The target was the cobalt-zinc-cadmium resistance protein CzcD from Luteococcus, possibly just one domain of it. The site combined a helical face, neighbouring strands and loops, and the binder was a 122-residue nanobody. Nothing here was made or assayed: all structures and effects on binding are computed predictions.

Target sequence: MTTELPLANQSGGCGCGHEHEIEVPTLVAGQIPHAVRHGAIIGALGQLPSGGRMDLVAPHVPTPLLDQIEQLFPGVYSTQVIDPTPQAYRIRFTKA

Starting nanobody: QVQLVESGGGLVQPGGSLRLSCAASGFSISDYFIGWYRQAPGKQRELVARFGSDGSTYYADSVKGRFTISGDNAKNTVYLQMNSLKPEDTAVYYCNAESIILRPGGRQDVYWGQGTQVTVSS

This is the structural model for those sequences.
């Protein structure tokens, strides 16, 4: 499996044997081993095309990660809260 | 200037109902998640209900089926309908606004109202 597969082709939005519309790919931060967590998320963001989106589920707004992303890629990603459910904040990235 | 003003609190008997209002000025509620938190004496503040601009709602397990949050964009106001009230619902209820869009570095705009007392006692 190559790392070049687009996140937008993940089957996480439909597993029923027919293809629904492309859903925003979603990562759950707590399910990524801590040792590789930031790198995995940053690598996934890098796979997005211009205008592409990815969601991250985290217990709260992950400010250290978001700060690192802005330092590494100034002005490339914008973020918004899609769902501020306690323990399961959903943060949406959009790539410029 | 941003302002959130709560109203509708008061004293009510168990089983009764109250409707809280949160009137926002200085911003559009459509740009924020608007929530109700409560804090009983000696307890931590807890999220009770939240309303998103897409119409999504969240309720704490302790209030599901009894409380309903709704919004009126024309009045820039969010409501919490509280039915079947119990003594454990006694608390100061706070309106809260959290911005949907994050500033660079993950910085979120957060605003709080002054609180309104709800007391459920026979």
């Amino acid at each position: 499996m190559t790392t070049e597969l687009p996140l937008a082709n993940q089957s996480g939005g439909c597993g029923c044997g027919h293809e629904h519309e492309i859903e925003v790919p979603t990562l759950v931060a707590g399910q990524i081993p801590h040792a590789v967590r930031h790198g995995a998320i940053i690598g996934a963001l890098g796979q997005l095309p211009s205008g592409g989106r990815m969601d991250l589920v985290a217990p709260h707004v992950p400010t250290p990660l978001l700060d690192q992303i802005e330092q590494l890629f100034p002005g490339v990603y914008s973020t918004q809260v899609i769902d501020p459910t306690p323990q399961a904040y959903r943060i949406r990235f959009t790539k410029a | 200037q941003v302002q959130l003003v709560e109203s509708g609190g008061g004293l009510v008997q168990p089983g009764g109902s109250l409707r809280l209002s949160c009137a926002a000025s200085g911003f559009s509620i459509s740009d924020y998640f608007i929530g109700w938190y409560r804090q009983a004496p000696g307890k931590q503040r807890e999220l009770v209900a939240r309303f998103g601009s897409d119409g999504s709602t969240y309720y704490a397990d302790s209030v599901k089926g009894r409380f309903t949050i709704s919004g009126d964009n024309a009045k820039n106001t969010v409501y919490l309908q509280m039915n079947s009230l119990k003594p454990e619902d006694t608390a100061v209820y706070y309106c809260n606004a959290e911005s949907i869009i994050l500033r660079p570095g993950g910085r979120q705009d957060v605003y709080w109202g002054q609180g309104t007392q709800v007391t459920v006692s026979s």

Residues are numbered sequentially along each chain, without an antibody numbering scheme. On the target, the helical face carried Thr63, Leu66, Asp67 and Glu70. The strands supplied Thr79 to Ile82, Tyr89 and Ile91, and the loops Val61 and Asp83 to Pro86. Each step made one mutation in the parent sequence, the best design up to that point, and was compared with it.

## Step 1: G105A

G105A, in the binder's CDR3, was predicted to be deleterious. Gly105 had only grazed the target's Thr63, Leu66, Asp67 and Glu70, yet the alanine variant could not be placed reliably on the target. Such faint contacts suggested an effect on loop shape, since glycine allows backbone angles that alanine disfavors.

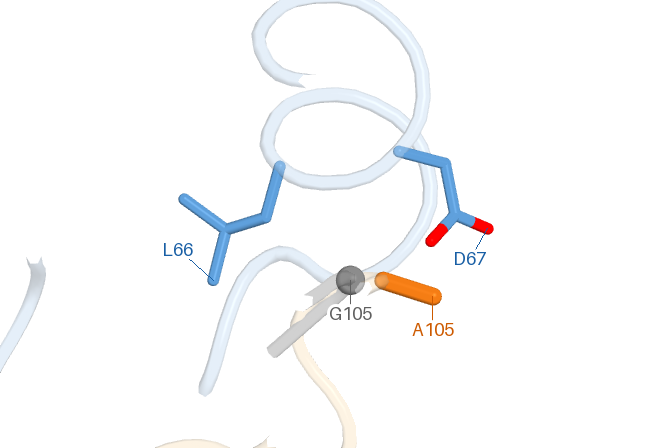
G105A near the target's Leu66 and Asp67, with the old side chain in gray, the new one in orange and target residues in blue. These views use one predicted model apiece and draw its polar contacts as dashes; a bond that most other predictions lack is treated as absent in the text.

## Step 2: L102H

Predicted affinity fell with L102H. In CDR3, Leu102 had packed against the target's Thr79 and Val81 and made a backbone-to-backbone hydrogen bond with Thr79. Histidine left the binding mode uncertain, perhaps because a polar ring is a poor substitute for an aliphatic side chain on this surface.

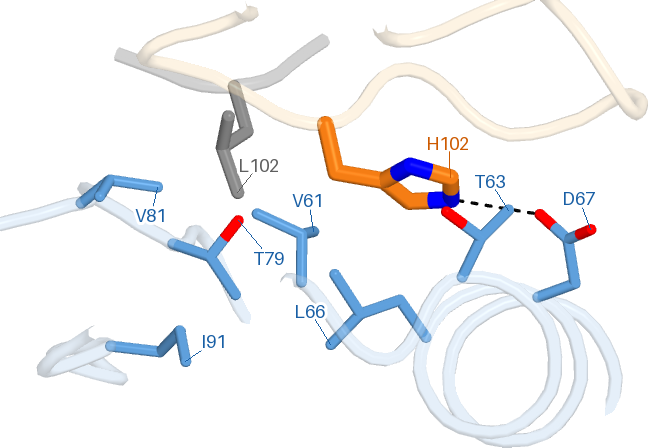
L102H among target residues including Val61, Thr79, Val81 and Ile91.

## Step 3: G105H

The G105H variant was predicted to bind more weakly. The glycine's light contact with the target helix gave way to an unsettled model. A bulky ring may have been hard to accommodate in this part of CDR3.

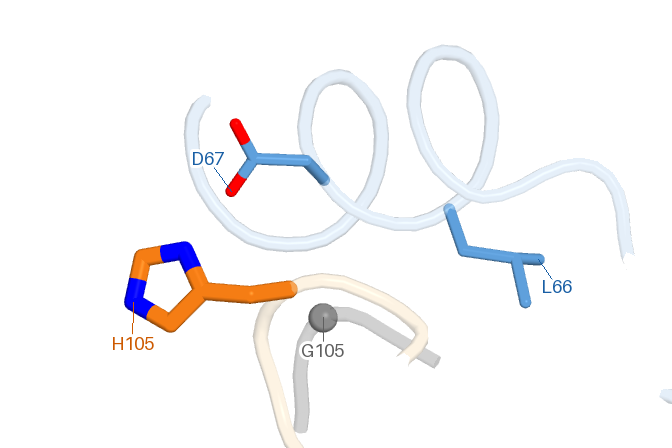
G105H beside the target's Leu66 and Asp67.

## Step 4: Y58P

Y58P was expected to hurt. Tyr58, in CDR2, had rested on the target's Thr85 and Pro86, and no dependable complex emerged without it. Aromatic rings stack well on proline, so lost packing was a plausible cause, although introducing proline could also have distorted the binder's backbone.

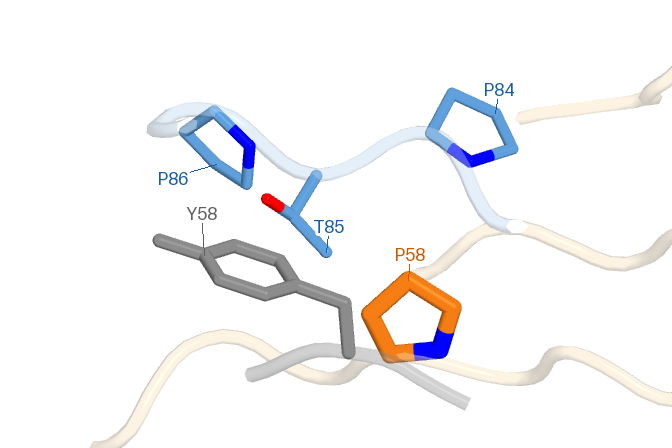
Y58P opposite the target's Pro84, Thr85 and Pro86.

## Step 5: G105N

With G105N, the modelled interface improved. Asn105 brushed the same four target helix residues as glycine had, but the binder's neighbouring Gly106 gained a backbone hydrogen bond to the target's Thr63. Asparagine adopts glycine-like turn conformations more readily than alanine or histidine, and may have settled the loop in a useful shape. This variant became the parent sequence.

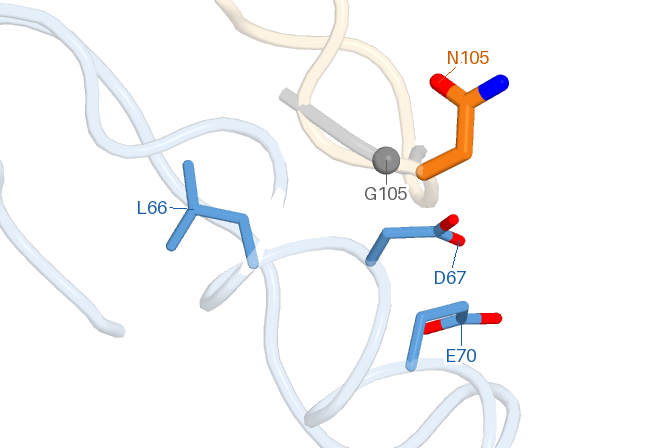
G105N alongside the target's Leu66, Asp67 and Glu70.

## Step 6: E98L

E98L was predicted to be strongly deleterious. Glu98, in CDR3, had hydrogen-bonded to the target's Tyr89 in the starting design, though it hardly touched it in the current parent sequence. The leucine variant had no trustworthy binding position. Leucine cannot accept a hydrogen bond from tyrosine, but so weak a contact did not fully explain the loss.

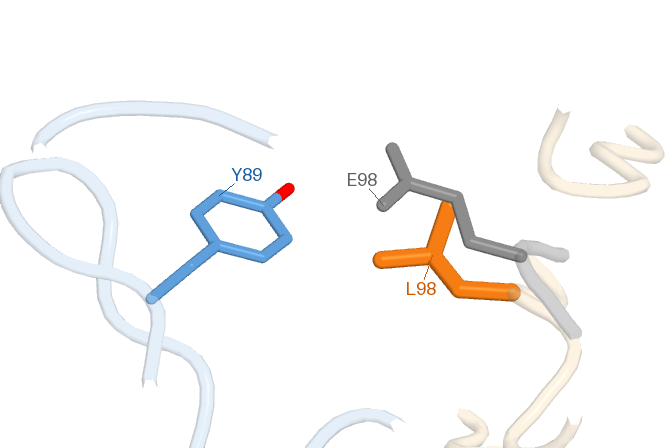
E98L facing the target's Tyr89.

## Step 7: L102Q

Predicted affinity dropped sharply with L102Q. The binder's Leu102 now packed on the target's Val61 as well as Thr79 and Val81, and retained its backbone bond to Thr79. With glutamine, the docking became uncertain. As with histidine, the likely cost was placing a polar group on a largely nonpolar patch.

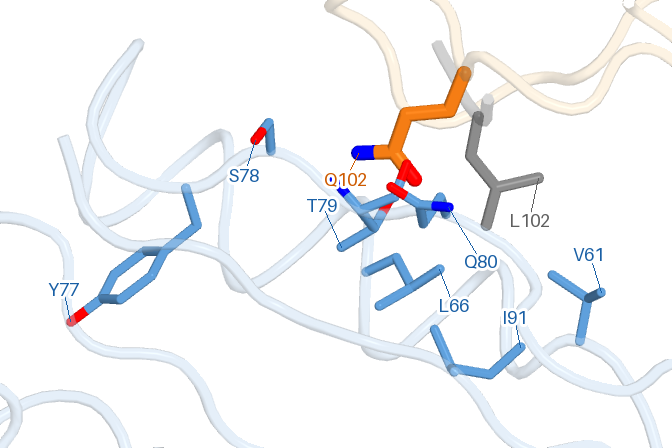
L102Q, laid onto the earlier design's pose, with target residues including Val61, Leu66, Thr79 and Ile91.

## Step 8: P104E

P104E was expected to hurt considerably. Pro104 in CDR3 had packed against the target's Glu70, whereas the glutamate variant yielded no convincing complex. The mutation probably brought two negative charges together, and it also removed proline's restraint on the loop.

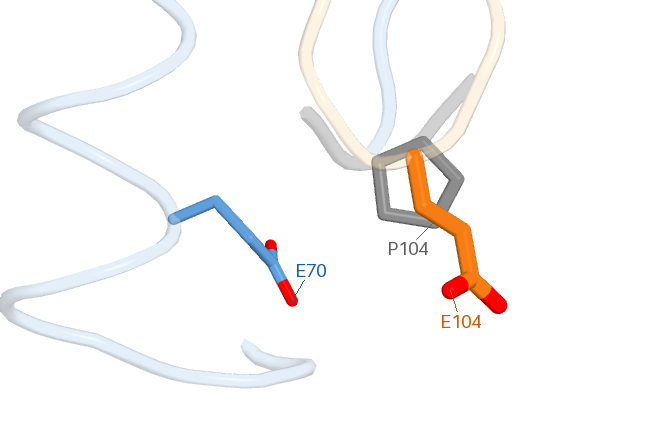
P104E next to the target's Glu70.

## Step 9: I100T

The modelled interface deteriorated markedly with I100T. Ile100, in CDR3, had formed a backbone-to-backbone hydrogen bond with the target's Val81. Threonine could in principle do the same, yet its variant could not be positioned with confidence. The contacts did not explain this, though the larger, nonpolar isoleucine may have supported the loop.

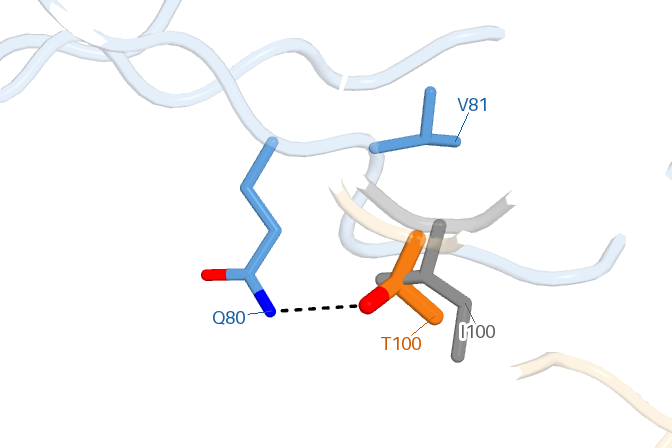
I100T by the target's Gln80 and Val81.

## Step 10: F33W

F33W, in CDR1, was predicted to be beneficial. Phe33 had packed on the target's Val81 and Pro84. Trp33 kept both contacts, reached Ile82 and hydrogen-bonded to the backbone of Val81. Tryptophan offers a broader ring and an NH donor that phenylalanine lacks, and both probably suited this exposed strand. The mutation joined G105N in the parent sequence.

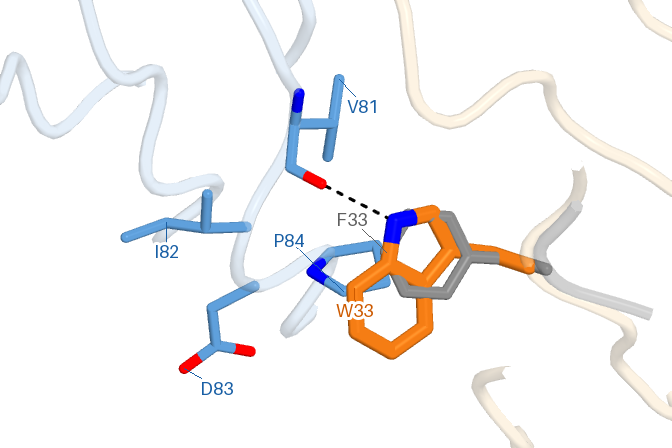
F33W against the target's Val81, Ile82, Asp83 and Pro84.

## Step 11: S56Y

The S56Y variant was predicted to bind much more tightly. Ser56 in CDR2 had made no consistent contact with the target. Tyr56 packed on the target's Asp83 and hydrogen-bonded to the backbone of Asp83 and Pro84, apparently because its ring carried a hydroxyl farther than serine could.

Elsewhere, the binder's Leu102 gained packing on the target's Ile91. The binder's Asp54 also came close to the target's Asp83, a like-charge pairing that was evidently outweighed. S56Y was carried forward.

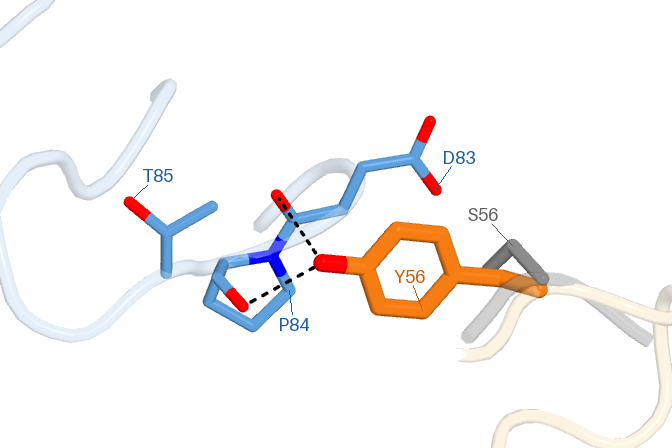
S56Y at the target's Asp83, Pro84 and Thr85.

## Step 12: N105T

With N105T, predicted affinity fell steeply. Both Asn105 and Thr105 only skimmed the target's Thr63, Leu66 and Asp67, so direct contacts did not account for the difference. Threonine branches at its beta carbon and disfavors glycine-like turns. Loop geometry was therefore a reasonable inference for all the variants at this position.

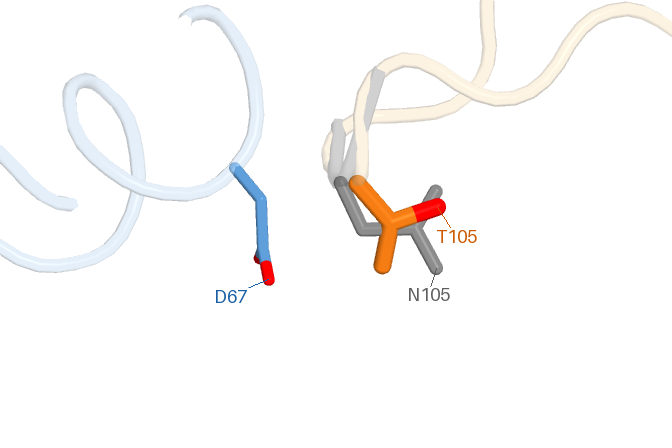
N105T near the target's Asp67.

## Step 13: G106Y

G106Y was predicted to be highly deleterious. Gly106 of CDR3 had hydrogen-bonded through its backbone to the target's Thr63, and tyrosine left no well-defined binding mode. A side chain here may have obstructed the close approach to the helix or changed the turn.

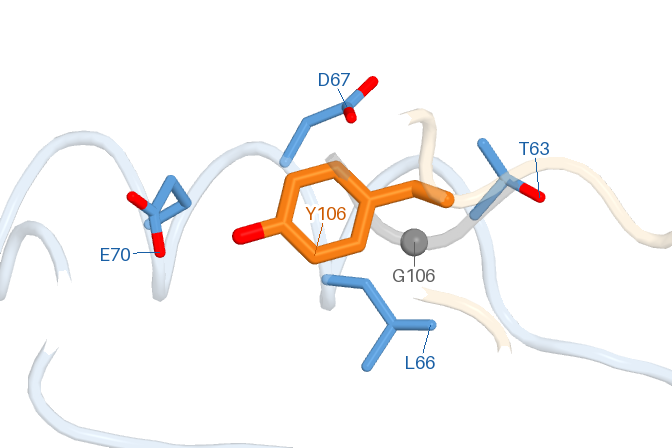
G106Y with the target's Thr63, Leu66, Asp67 and Glu70.

## Step 14: G106A

G106A was expected to hurt greatly. The parent sequence had its backbone bond from Gly106 to the target's Thr63, while the alanine variant lacked a reliable placement. Since a methyl group was enough, the position seemed to need glycine's flexibility or its absence of a side chain.

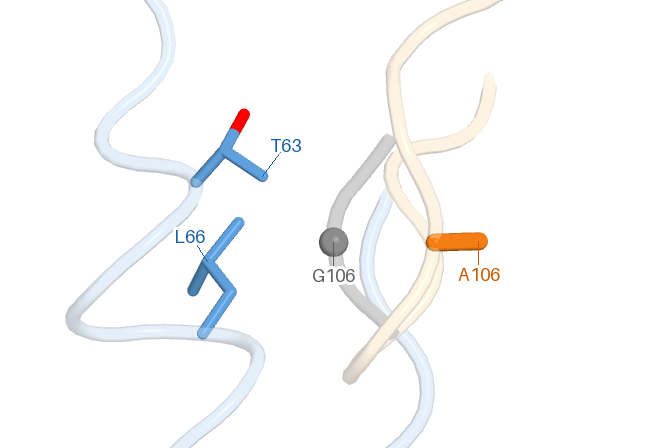
G106A, laid onto the earlier design's pose, beside the target's Thr63 and Leu66.

## Step 15: L102V

The modelled interface deteriorated substantially with L102V. Leu102 had packed on the target's Val61, Thr79, Val81 and Ile91. Val102 kept the backbone bond to Thr79 but packed only on Val61, and new packing between the binder's Ile100 and the target's Gln80 did not compensate. Read with the histidine and glutamine variants, this suggested that the patch required both nonpolar character and leucine's reach.

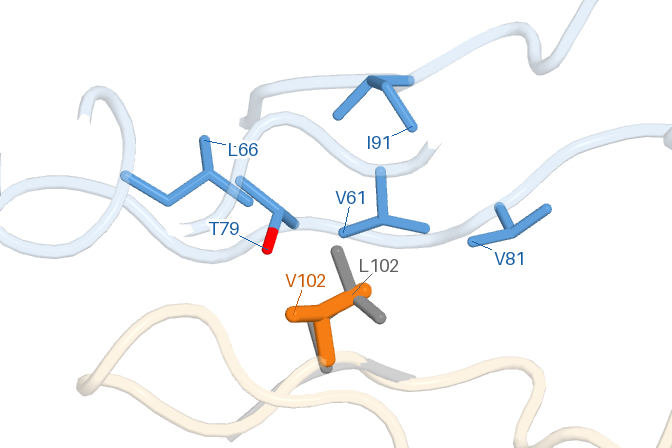
L102V among the target's Val61, Leu66, Thr79, Val81 and Ile91.

## Step 16: I101L

I101L was predicted to be neutral. In CDR3, both Ile101 and Leu101 made only glancing contact with the target's Thr79 and Gln80, so exchanging these isomers probably disturbed little. The parent sequence kept isoleucine.

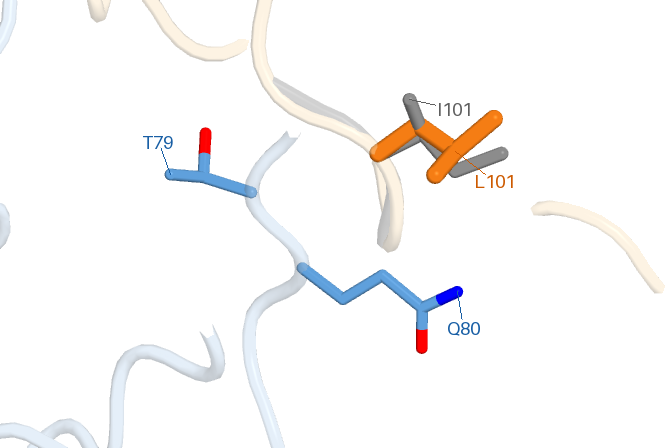
I101L near the target's Thr79 and Gln80.

## What the predictions favored

The best design was the one reached in step 11, carrying G105N, F33W and S56Y. Its interface was modelled with confidence, and it was predicted to bind much more tightly than the starting nanobody.

Final nanobody: QVQLVESGGGLVQPGGSLRLSCAASGFSISDYWIGWYRQAPGKQRELVARFGSDGYTYYADSVKGRFTISGDNAKNTVYLQMNSLKPEDTAVYYCNAESIILRPNGRQDVYWGQGTQVTVSS

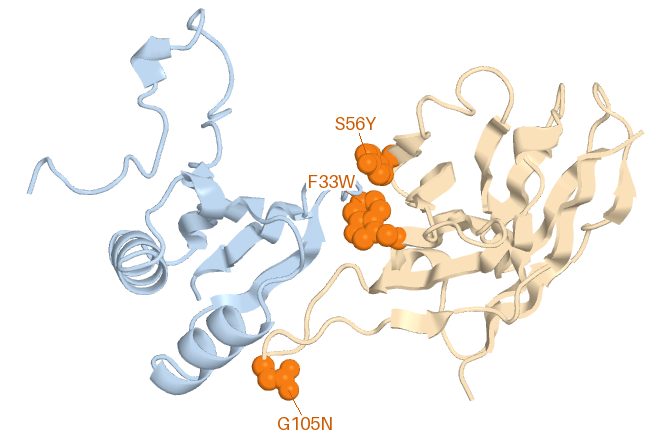
The final complex, with the target in pale blue, the binder in pale orange and side chains that differ from the start as orange spheres.

Along the target strand, the predictions favored backbone pairing of the binder's Ile100 with Val81 and Leu102 with Thr79. Leucine's side chain also covered the target's Val61, Val81 and Ile91. Polar replacements at either binder position, or a shorter side chain at 102, were disfavored, while position 101 tolerated a conservative swap.

On the target's Val81 to Pro86 stretch, the models favored aromatic side chains: Trp33 and Tyr56 combined packing with hydrogen bonds to the target backbone, and Tyr58 lay on Pro86. The binder's Arg50 on the target's Pro84, Leu47 on Pro86 and Gln108 on Val61 added contacts but were never varied.

At the target helix, the predictions favored a CDR3 turn built from Pro104, Asn105 and Gly106, and nearer the target's Tyr89 they favored keeping the binder's Glu98 as a hydrogen-bond partner. They argued against an acidic residue facing the target's Glu70, against proline at binder position 58, against alanine, histidine or threonine at 105, and against adding even a small side chain at 106.